# Fitting a minibinder to an immunity protein from Actinophytocola xanthii

The target is an Immunity protein 30 domain-containing protein from Actinophytocola xanthii, and the starting design is a 92-residue helical minibinder.

Target: MDLSLGKFQDLLWMLVPESRTMIAEILREELDDAIEYDLHLNRSNNYALAFAVYDKLIRPVLANISEHRDLLIRCFVVIQRIIAEGNPAYDRDPVVMEILNRLDAAGQLETVNYLAPDLIALYRRMKSSW

Starting design: DKFAEELSEAVVNAKSLEDFLIAQEIAVKLVKSAKKEVEEEGSSDEELEEVKKEAKKAFRIVQQKLVNQGNPALIRSKRFKKNQSSLSAIIS

Folding the sequences together gives this model.
Amino acid sequence: MDLSLGKFQDLLWMLVPESRTMIAEILREELDDAIEYDLHLNRSNNYALAFAVYDKLIRPVLANISEHRDLLIRCFVVIQRIIAEGNPAYDRDPVVMEILNRLDAAGQLETVNYLAPDLIALYRRMKSSW
Amino acid sequence: DKFAEELSEAVVNAKSLEDFLIAQEIAVKLVKSAKKEVEEEGSSDEELEEVKKEAKKAFRIVQQKLVNQGNPALIRSKRFKKNQSSLSAIIS
């Protein structure tokens, strides 16, 4: 029996407990859908989860980084581990597209660089090959 | 009925992400069993809908329990306050 959500959700649950509400809501939506329509669980919507982490945890605190250093560092540790170790399609692509690309588009990569310099450098190298 | 007892125990004992996933699977099994009774034995659609409602209710109790365990400070945030009225109905 596979009792894992996948690497992104597992790391968020462990390292970023602030995200547990978002993970739990995705699981509730999957249960509701399974009960009403399919009765099979589809155990991941990593694009929706990655966007929720960006929109509700990271973006709102960028104006007060010093008060939220611990949260941001934990989020970036998860992101960096996903890029290094995550499944390319299942974990990495949602995190790159819904978090890193959005930070980039918002002009916030340099803003967070000092908290996660290795991650930002890695992202820029990945971007240069696109 | 077997899965109803299992779900009740899962609700009481849930402490971890693994327990959360177990509760989710038991809730689906409970509803699947009830759906089979409607299809094969002529049980009423009203009984099926009640089973669905109870499964969803049980899962929301597990959800709230585990979210509260993981982040007590989040209980007092603006985002948690917006959801508090619906959660109070579930808990009580």

Every structure and outcome here comes from prediction rather than measurement.

The binder rests its second and third helices against a largely helical face of the target. On helix 2, Leu17 and Phe20 meet target Trp13, while Gln24 hydrogen-bonds to the backbone of target Leu27. On helix 3, Phe59 covers target Leu27, Arg28 and Leu31, and two lysines pair with target Glu36.

Each trial mutates the working design, meaning the best so far, and is judged against it. Residues are the binder's unless marked as the target's.

## Trial 1: Positions 21 and 67

With phenylalanine in place of Leu21 and isoleucine in place of Val67, the predicted complex is less stable. The ring on helix 2 keeps target Ser4, Leu5 and Leu27 but loses Leu3. Ile67, on helix 3, settles against target Thr21 and Ala24, which valine only grazed. These contacts do not clearly explain the decline, and both mutations are dropped.

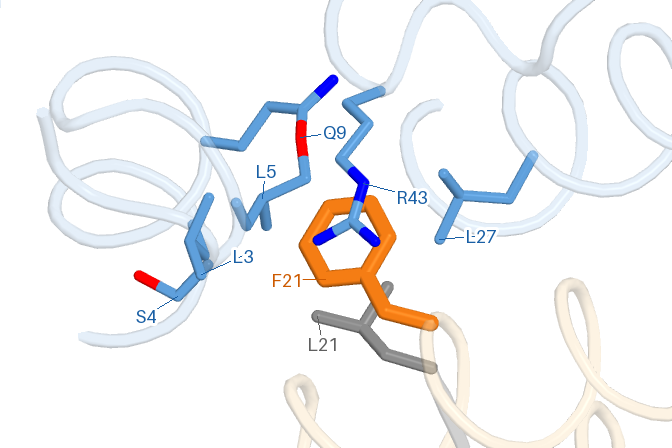
Phenylalanine in place of Leu21 near target Leu3, Leu5 and Leu27, with the old side chain gray, the new one orange and target residues blue. Here and below, any dashes link polar atoms that lie close in one sampled model; a bond that most other predictions lack is treated as absent in the text.

## Trial 2: Positions 59 and 67

With methionine in place of Phe59 and isoleucine in place of Val67, predicted engagement wanes sharply. Ile67 reaches target Thr21, but Met59 holds only Leu31 of the ring's three target partners. Phe20, Ala27 and Lys56 also lose contacts. The thinner packing may contribute, though the blame cannot be divided, and neither mutation stays.

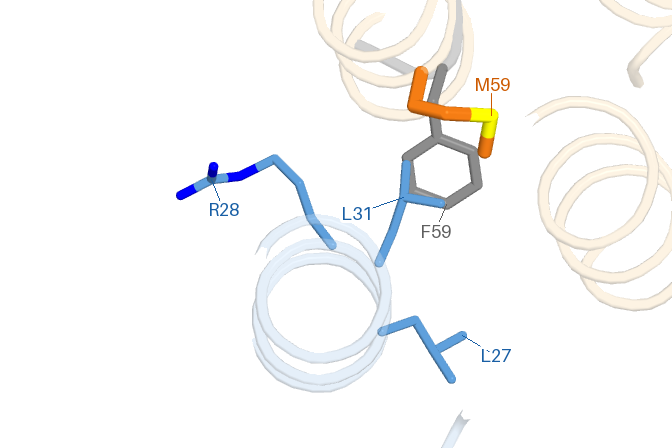
Methionine in place of Phe59, with target Leu27, Arg28 and Leu31.

## Trial 3: Positions 55 and 71

Tryptophan in place of Ala55 and arginine in place of Asn71 send predicted binding far down. Ala55 only brushed target Ile35, and Asn71 had no consistent partner. Tryptophan may be too bulky here, but the variant cannot be placed reliably enough to tell. Both are discarded.

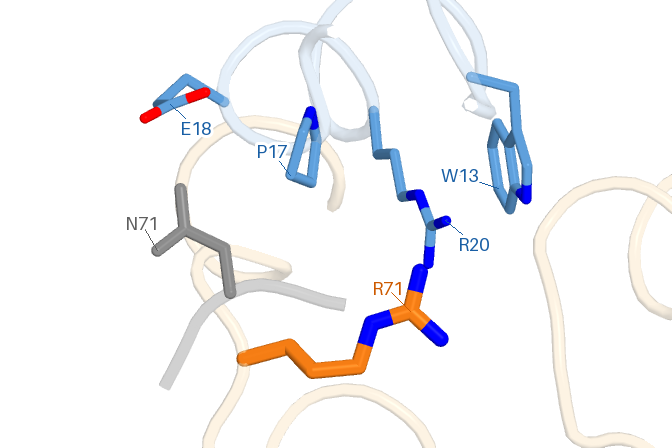
Arginine in place of Asn71, with the variant overlaid on the earlier pose near target Trp13, Pro17, Glu18 and Arg20.

## Trial 4: Positions 24 and 25

The variant with leucine in place of Gln24 and aspartate in place of Glu25 is predicted to bind far less tightly. Leucine still touches target Leu31 and Leu41, but cannot make glutamine's hydrogen bonds to target Arg43 and the Leu27 backbone. The shorter Asp25 loses the salt bridge to that arginine. Removing these polar links plausibly explains the fall, and the pair is dropped.

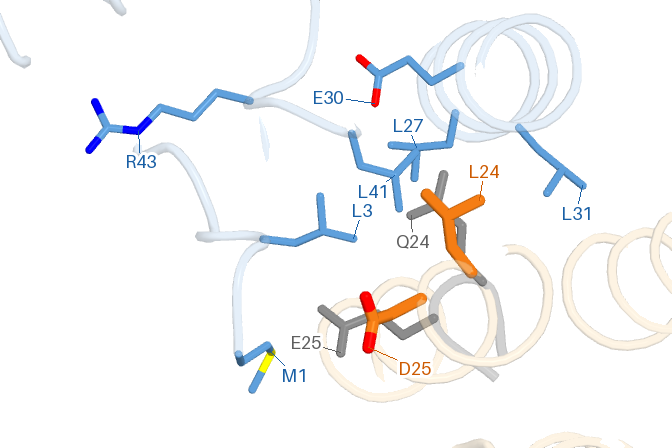
Leucine in place of Gln24 and aspartate in place of Glu25, near target Leu27, Leu31, Leu41 and Arg43.

## Trial 5: Positions 20 and 59

Tyrosine in place of Phe20 and leucine in place of Phe59 are roughly neutral for predicted affinity. Tyr20 keeps target Leu27 but loses Trp13 and Ala24, while Leu59 retains only target Leu31. The contacts do not explain why this costs so little, but a ring at 59 appears dispensable in this pairing. The working design is unchanged.

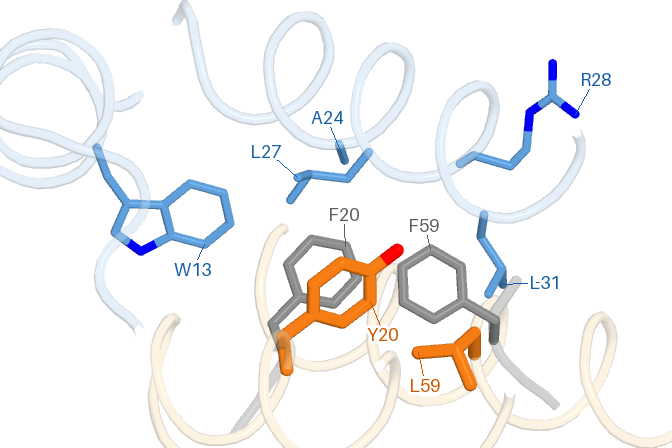
Tyrosine in place of Phe20 and leucine in place of Phe59, with target Trp13, Ala24, Leu27, Arg28 and Leu31.

## Trial 6: Positions 17 and 33

With phenylalanine in place of Leu17 and glutamate in place of Ser33, the modelled complex is more stable. Leucine touched target Leu5 and Trp13, whereas the ring nestles among target Gln9, Asp10, Trp13, Ile23 and Leu27. The binder shifts, adding a salt bridge from Lys35 to target Asp38 and a backbone hydrogen bond between Leu66 and target Arg20.

Position 33 has no stable contact either way, so a broad hydrophobic ring filling this site is the likelier cause, though it is not tested alone. Both mutations enter the working design.

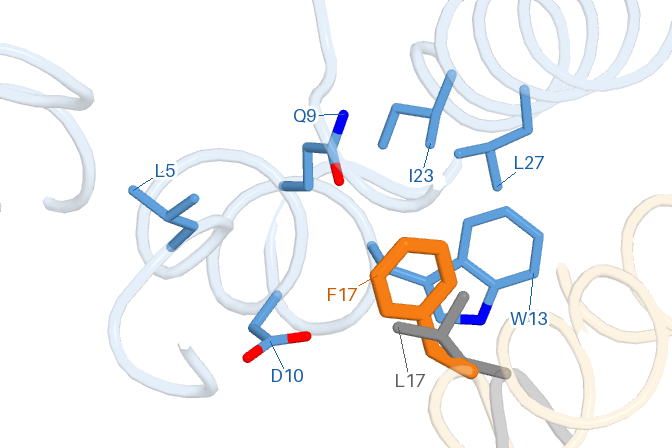
Phenylalanine in place of Leu17, among target Leu5, Gln9, Asp10, Trp13, Ile23 and Leu27.

## Trial 7: Positions 52 and 70

With arginine in place of Lys52 and alanine in place of Gly70, both on helix 3, computed engagement wanes. Arg52 gains a hydrogen bond to the backbone of target Ile35 but lacks lysine's salt bridge to target Glu36. Ala70 loses glycine's faint contact with target Pro17 and Arg20. The pose moves, and Lys35 gives up its own bond to that same backbone, so the new bond looks like a trade. Neither mutation is kept.

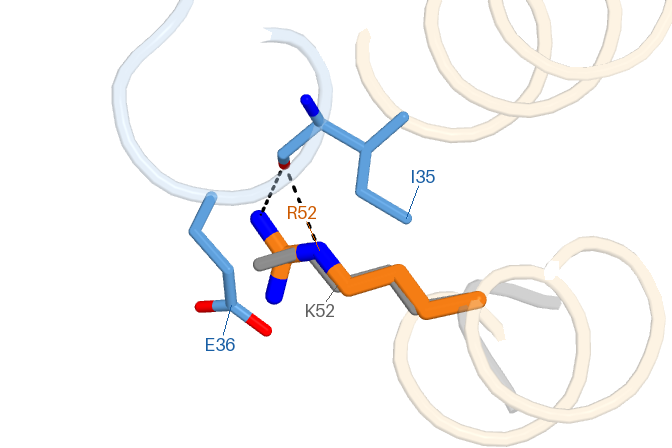
Arginine in place of Lys52, beside target Ile35 and Glu36.

## Trial 8: Positions 17 and 60

Tyrosine in place of Phe17 and histidine in place of Arg60 bring predicted binding down. Tyrosine touches the same target residues as phenylalanine, and neither side chain at 60 holds a contact, so the contacts offer no explanation. Burying tyrosine's hydroxyl may carry a cost. Both are set aside.

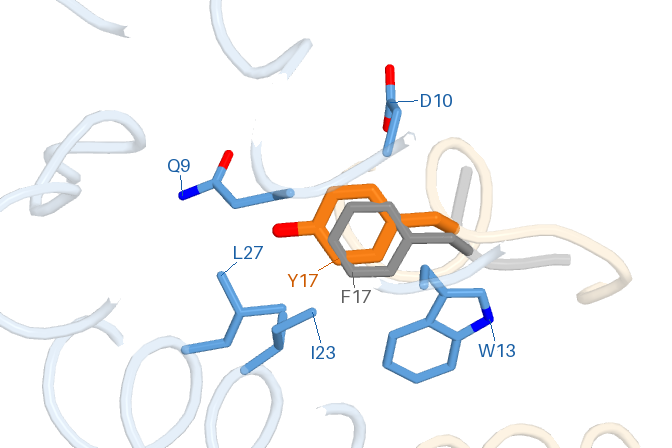
Tyrosine in place of Phe17, among target Gln9, Asp10, Trp13, Ile23 and Leu27.

## Trial 9: Positions 17 and 70

The variant with leucine in place of Phe17 and asparagine in place of Gly70 is expected to bind much less tightly. Asn70 leans on target Arg20, while Leu17 retreats to target Leu5 and Trp13. As the binder shifts, Phe20 loses that tryptophan and Leu66 loses its hydrogen bond. This suggests the ring at 17 helps set the pose, although asparagine may share the blame. Neither is retained.

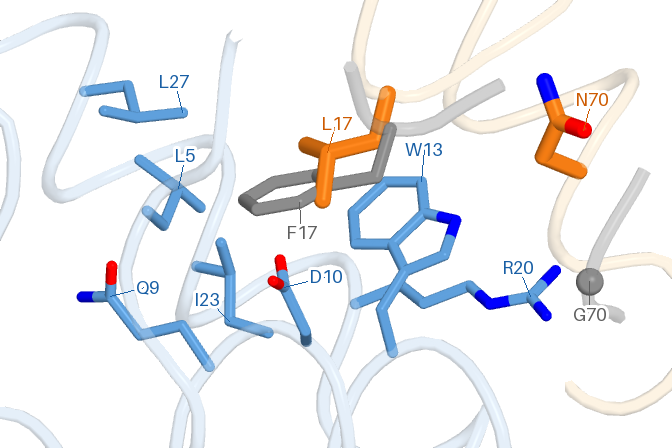
Leucine in place of Phe17 and asparagine in place of Gly70, near target Leu5, Trp13, Arg20 and Leu27.

## Trial 10: Positions 28 and 63

Leucine in place of Val28 and glutamate in place of Gln63 enhance predicted affinity. The longer Leu28 adds target Ile35 to valine's partners, Ala34 and Leu41. Glu63 stays against target Ala24 and forms a salt bridge with target Arg28, possibly easing that arginine's closeness to the binder's Arg60. Ala27, Lys56 and Arg60 also regain contacts. Better packing and charge pairing could each help, and both mutations are carried forward.

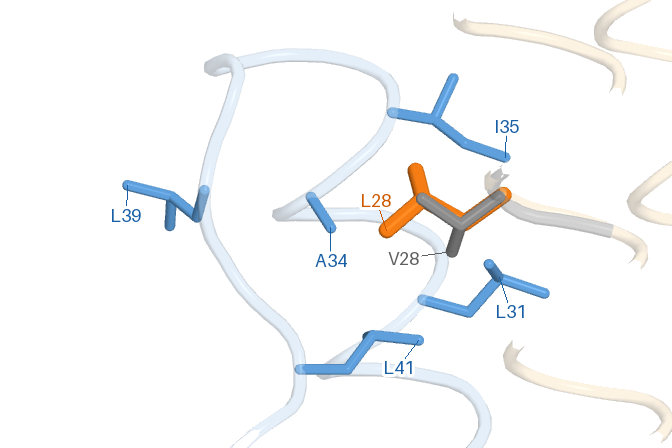
Leucine in place of Val28, near target Ala34, Ile35 and Leu41.

## Trial 11: Positions 25 and 52

With glutamine in place of Glu25 and glutamate in place of Lys52, the predicted complex is about equally stable. Position 25 swaps target Leu41 for Met1, and position 52 stays against target Ile35 despite its reversed charge. Neither original residue forms a salt bridge in the current pose, which may explain the tolerance. The working design stands.

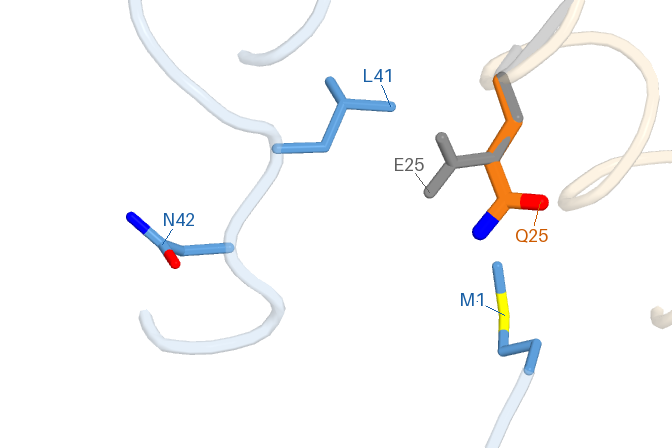
Glutamine in place of Glu25, near target Met1, Leu41 and Asn42.

## Trial 12: Positions 28 and 32

With alanine in place of Leu28 and leucine in place of Lys32, modelled engagement persists essentially unchanged. Alanine keeps target Leu41 but loses Ala34 and Ile35. Leu32 finds no regular partner where lysine skimmed the target's Asp38 to His40 loop. Bulk at 28 therefore seems optional, hinting that Glu63 mattered more in trial 10. Neither mutation is adopted.

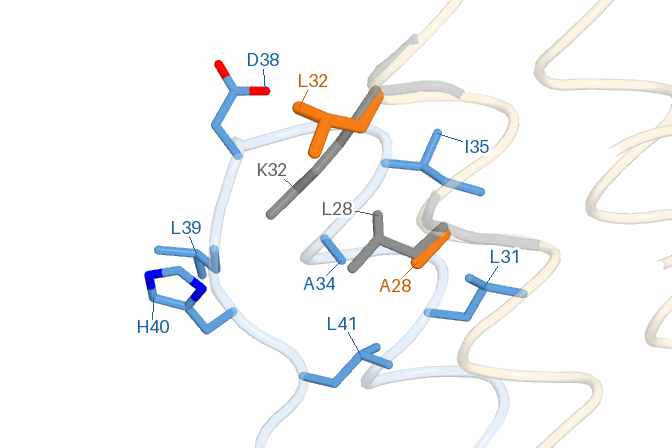
Alanine in place of Leu28 and leucine in place of Lys32, near target Ala34, Ile35, Leu39 and Leu41.

## Trial 13: Positions 24 and 66

Tyrosine in place of Gln24 and aspartate in place of Leu66 lower predicted binding steeply. Gln24 fitted among target Leu27, Leu31 and Leu41, and Leu66 lay against target Trp13. A bulky ring could crowd the first site, and a charge could suit the second poorly. With no dependable pose for the variant, both ideas remain guesses, and the pair is discarded.

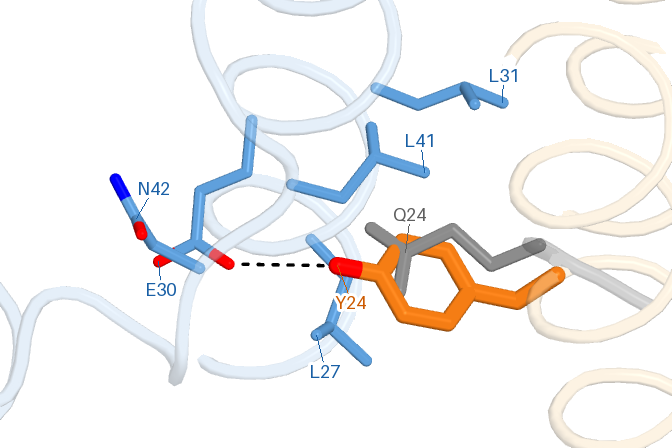
Tyrosine in place of Gln24, near target Leu27, Glu30, Leu31 and Leu41.

## Trial 14: Positions 73 and 74

The variant with methionine in place of Ala73 and alanine in place of Leu74 is predicted to bind about as tightly. These helix 3 positions have no lasting target contact before or after, which probably explains the indifference. Neither change is kept.

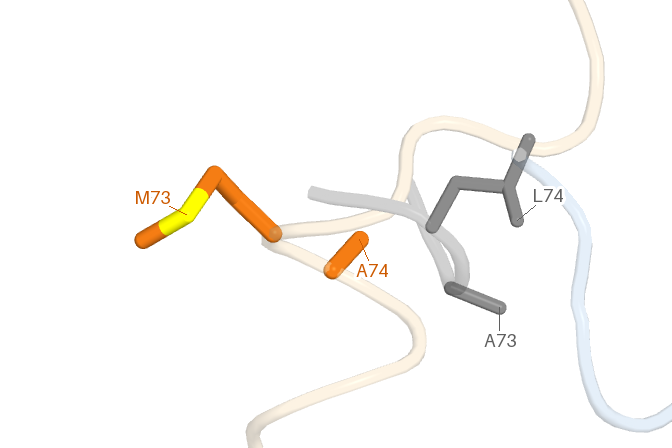
Methionine in place of Ala73 and alanine in place of Leu74, with the old binder overlaid on the new pose and no target residue close enough to draw.

## Trial 15: Positions 17 and 81

Methionine in place of Phe17 and tyrosine in place of Lys81 greatly reduce predicted affinity. Like leucine, methionine touches target Leu5 and Trp13 while losing Gln9, Asp10, Ile23 and Leu27. Position 81 makes no steady contact in either form, so the missing ring is again the likely cause. Both are dropped.

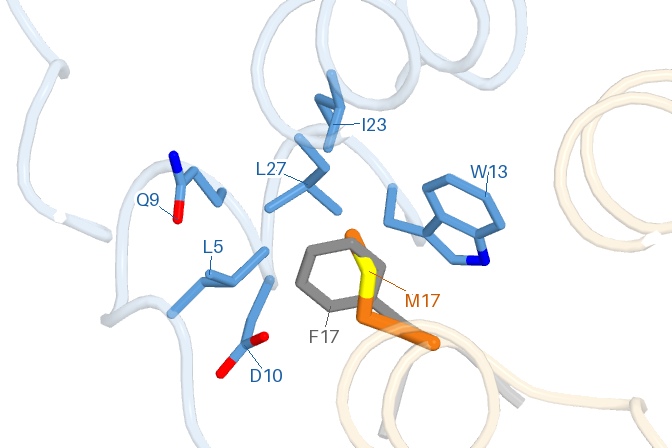
Methionine in place of Phe17, among target Leu5, Gln9, Asp10, Trp13, Ile23 and Leu27.

## Trial 16: Positions 85 and 91

With arginine in place of Ser85 and histidine in place of Ile91, the computed complex is about as stable as before. One sits in a loop and the other on helix 4, and neither engages the target before or after. The working design stays as it is.

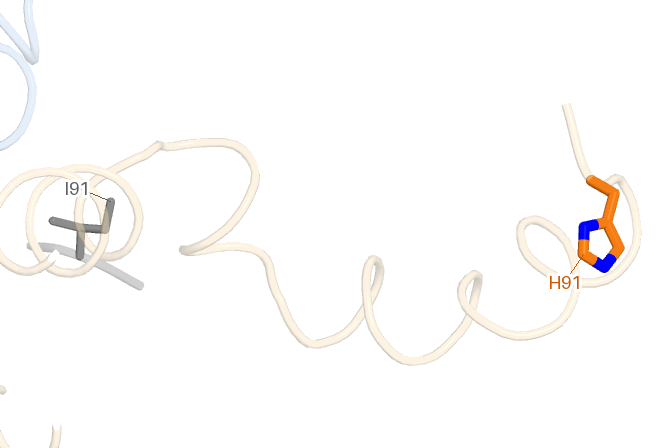
Histidine in place of Ile91, with the old binder overlaid on the new pose and no target residue near enough to show.

## Trial 17: Positions 28 and 69

With tryptophan in place of Leu28 and lysine in place of Gln69, predicted engagement holds about level. Tryptophan trades target Ala34 and Ile35 for His40 and a hydrogen bond to the Leu39 backbone, keeping Leu41. Position 69 only grazes target Arg20 either way. The site beside this target loop seems to accommodate very different sizes. Neither mutation is adopted.

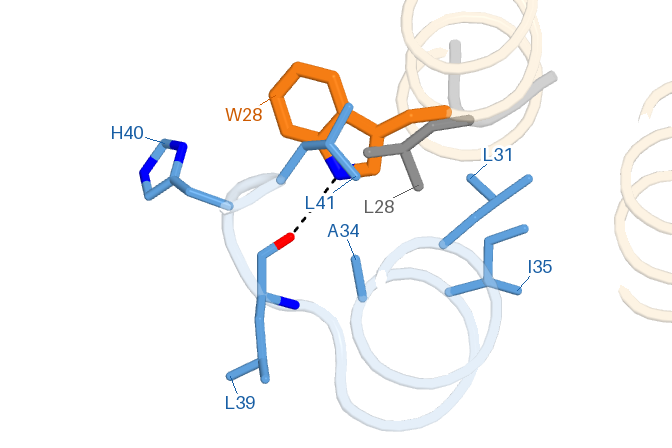
Tryptophan in place of Leu28, near target Ile35, Leu39, His40 and Leu41.

## What this target wants

The best design comes from trial 10 and carries Phe17, Leu28, Glu33 and Glu63. It is predicted to bind far better than the start, with a confidently modelled interface.

Final design: DKFAEELSEAVVNAKSFEDFLIAQEIALKLVKEAKKEVEEEGSSDEELEEVKKEAKKAFRIVEQKLVNQGNPALIRSKRFKKNQSSLSAIIS

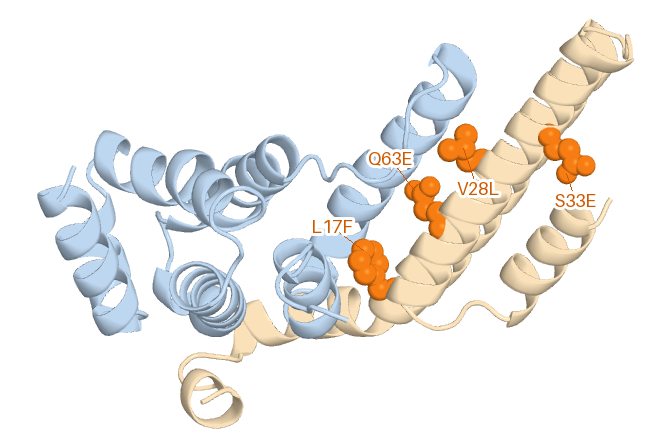
The whole final complex, with the target pale blue, the binder pale orange and side chains that differ from the start as orange spheres.

The predictions favor phenylalanine at 17, filling the site around target Trp13, Ile23 and Leu27. They also favor glutamine at 24, hydrogen-bonded to the target Leu27 backbone, and glutamate at 63, opposite target Arg28. Hydrophobic side chains at 20, 59 and 66 complete the packing across target Trp13, Leu27 and Leu31, while Lys35 pairs with target Asp38. Position 28 accepts small or large hydrophobic residues, and changes at 73, 74, 85 and 91 make little difference.

The modelling argues against leucine, methionine or tyrosine at 17, and against leucine or tyrosine at 24. It also suggests caution with tryptophan at 55, methionine at 59, aspartate at 66 and isoleucine at 67. Because every mutation came with a partner, these preferences for individual residues remain inferences.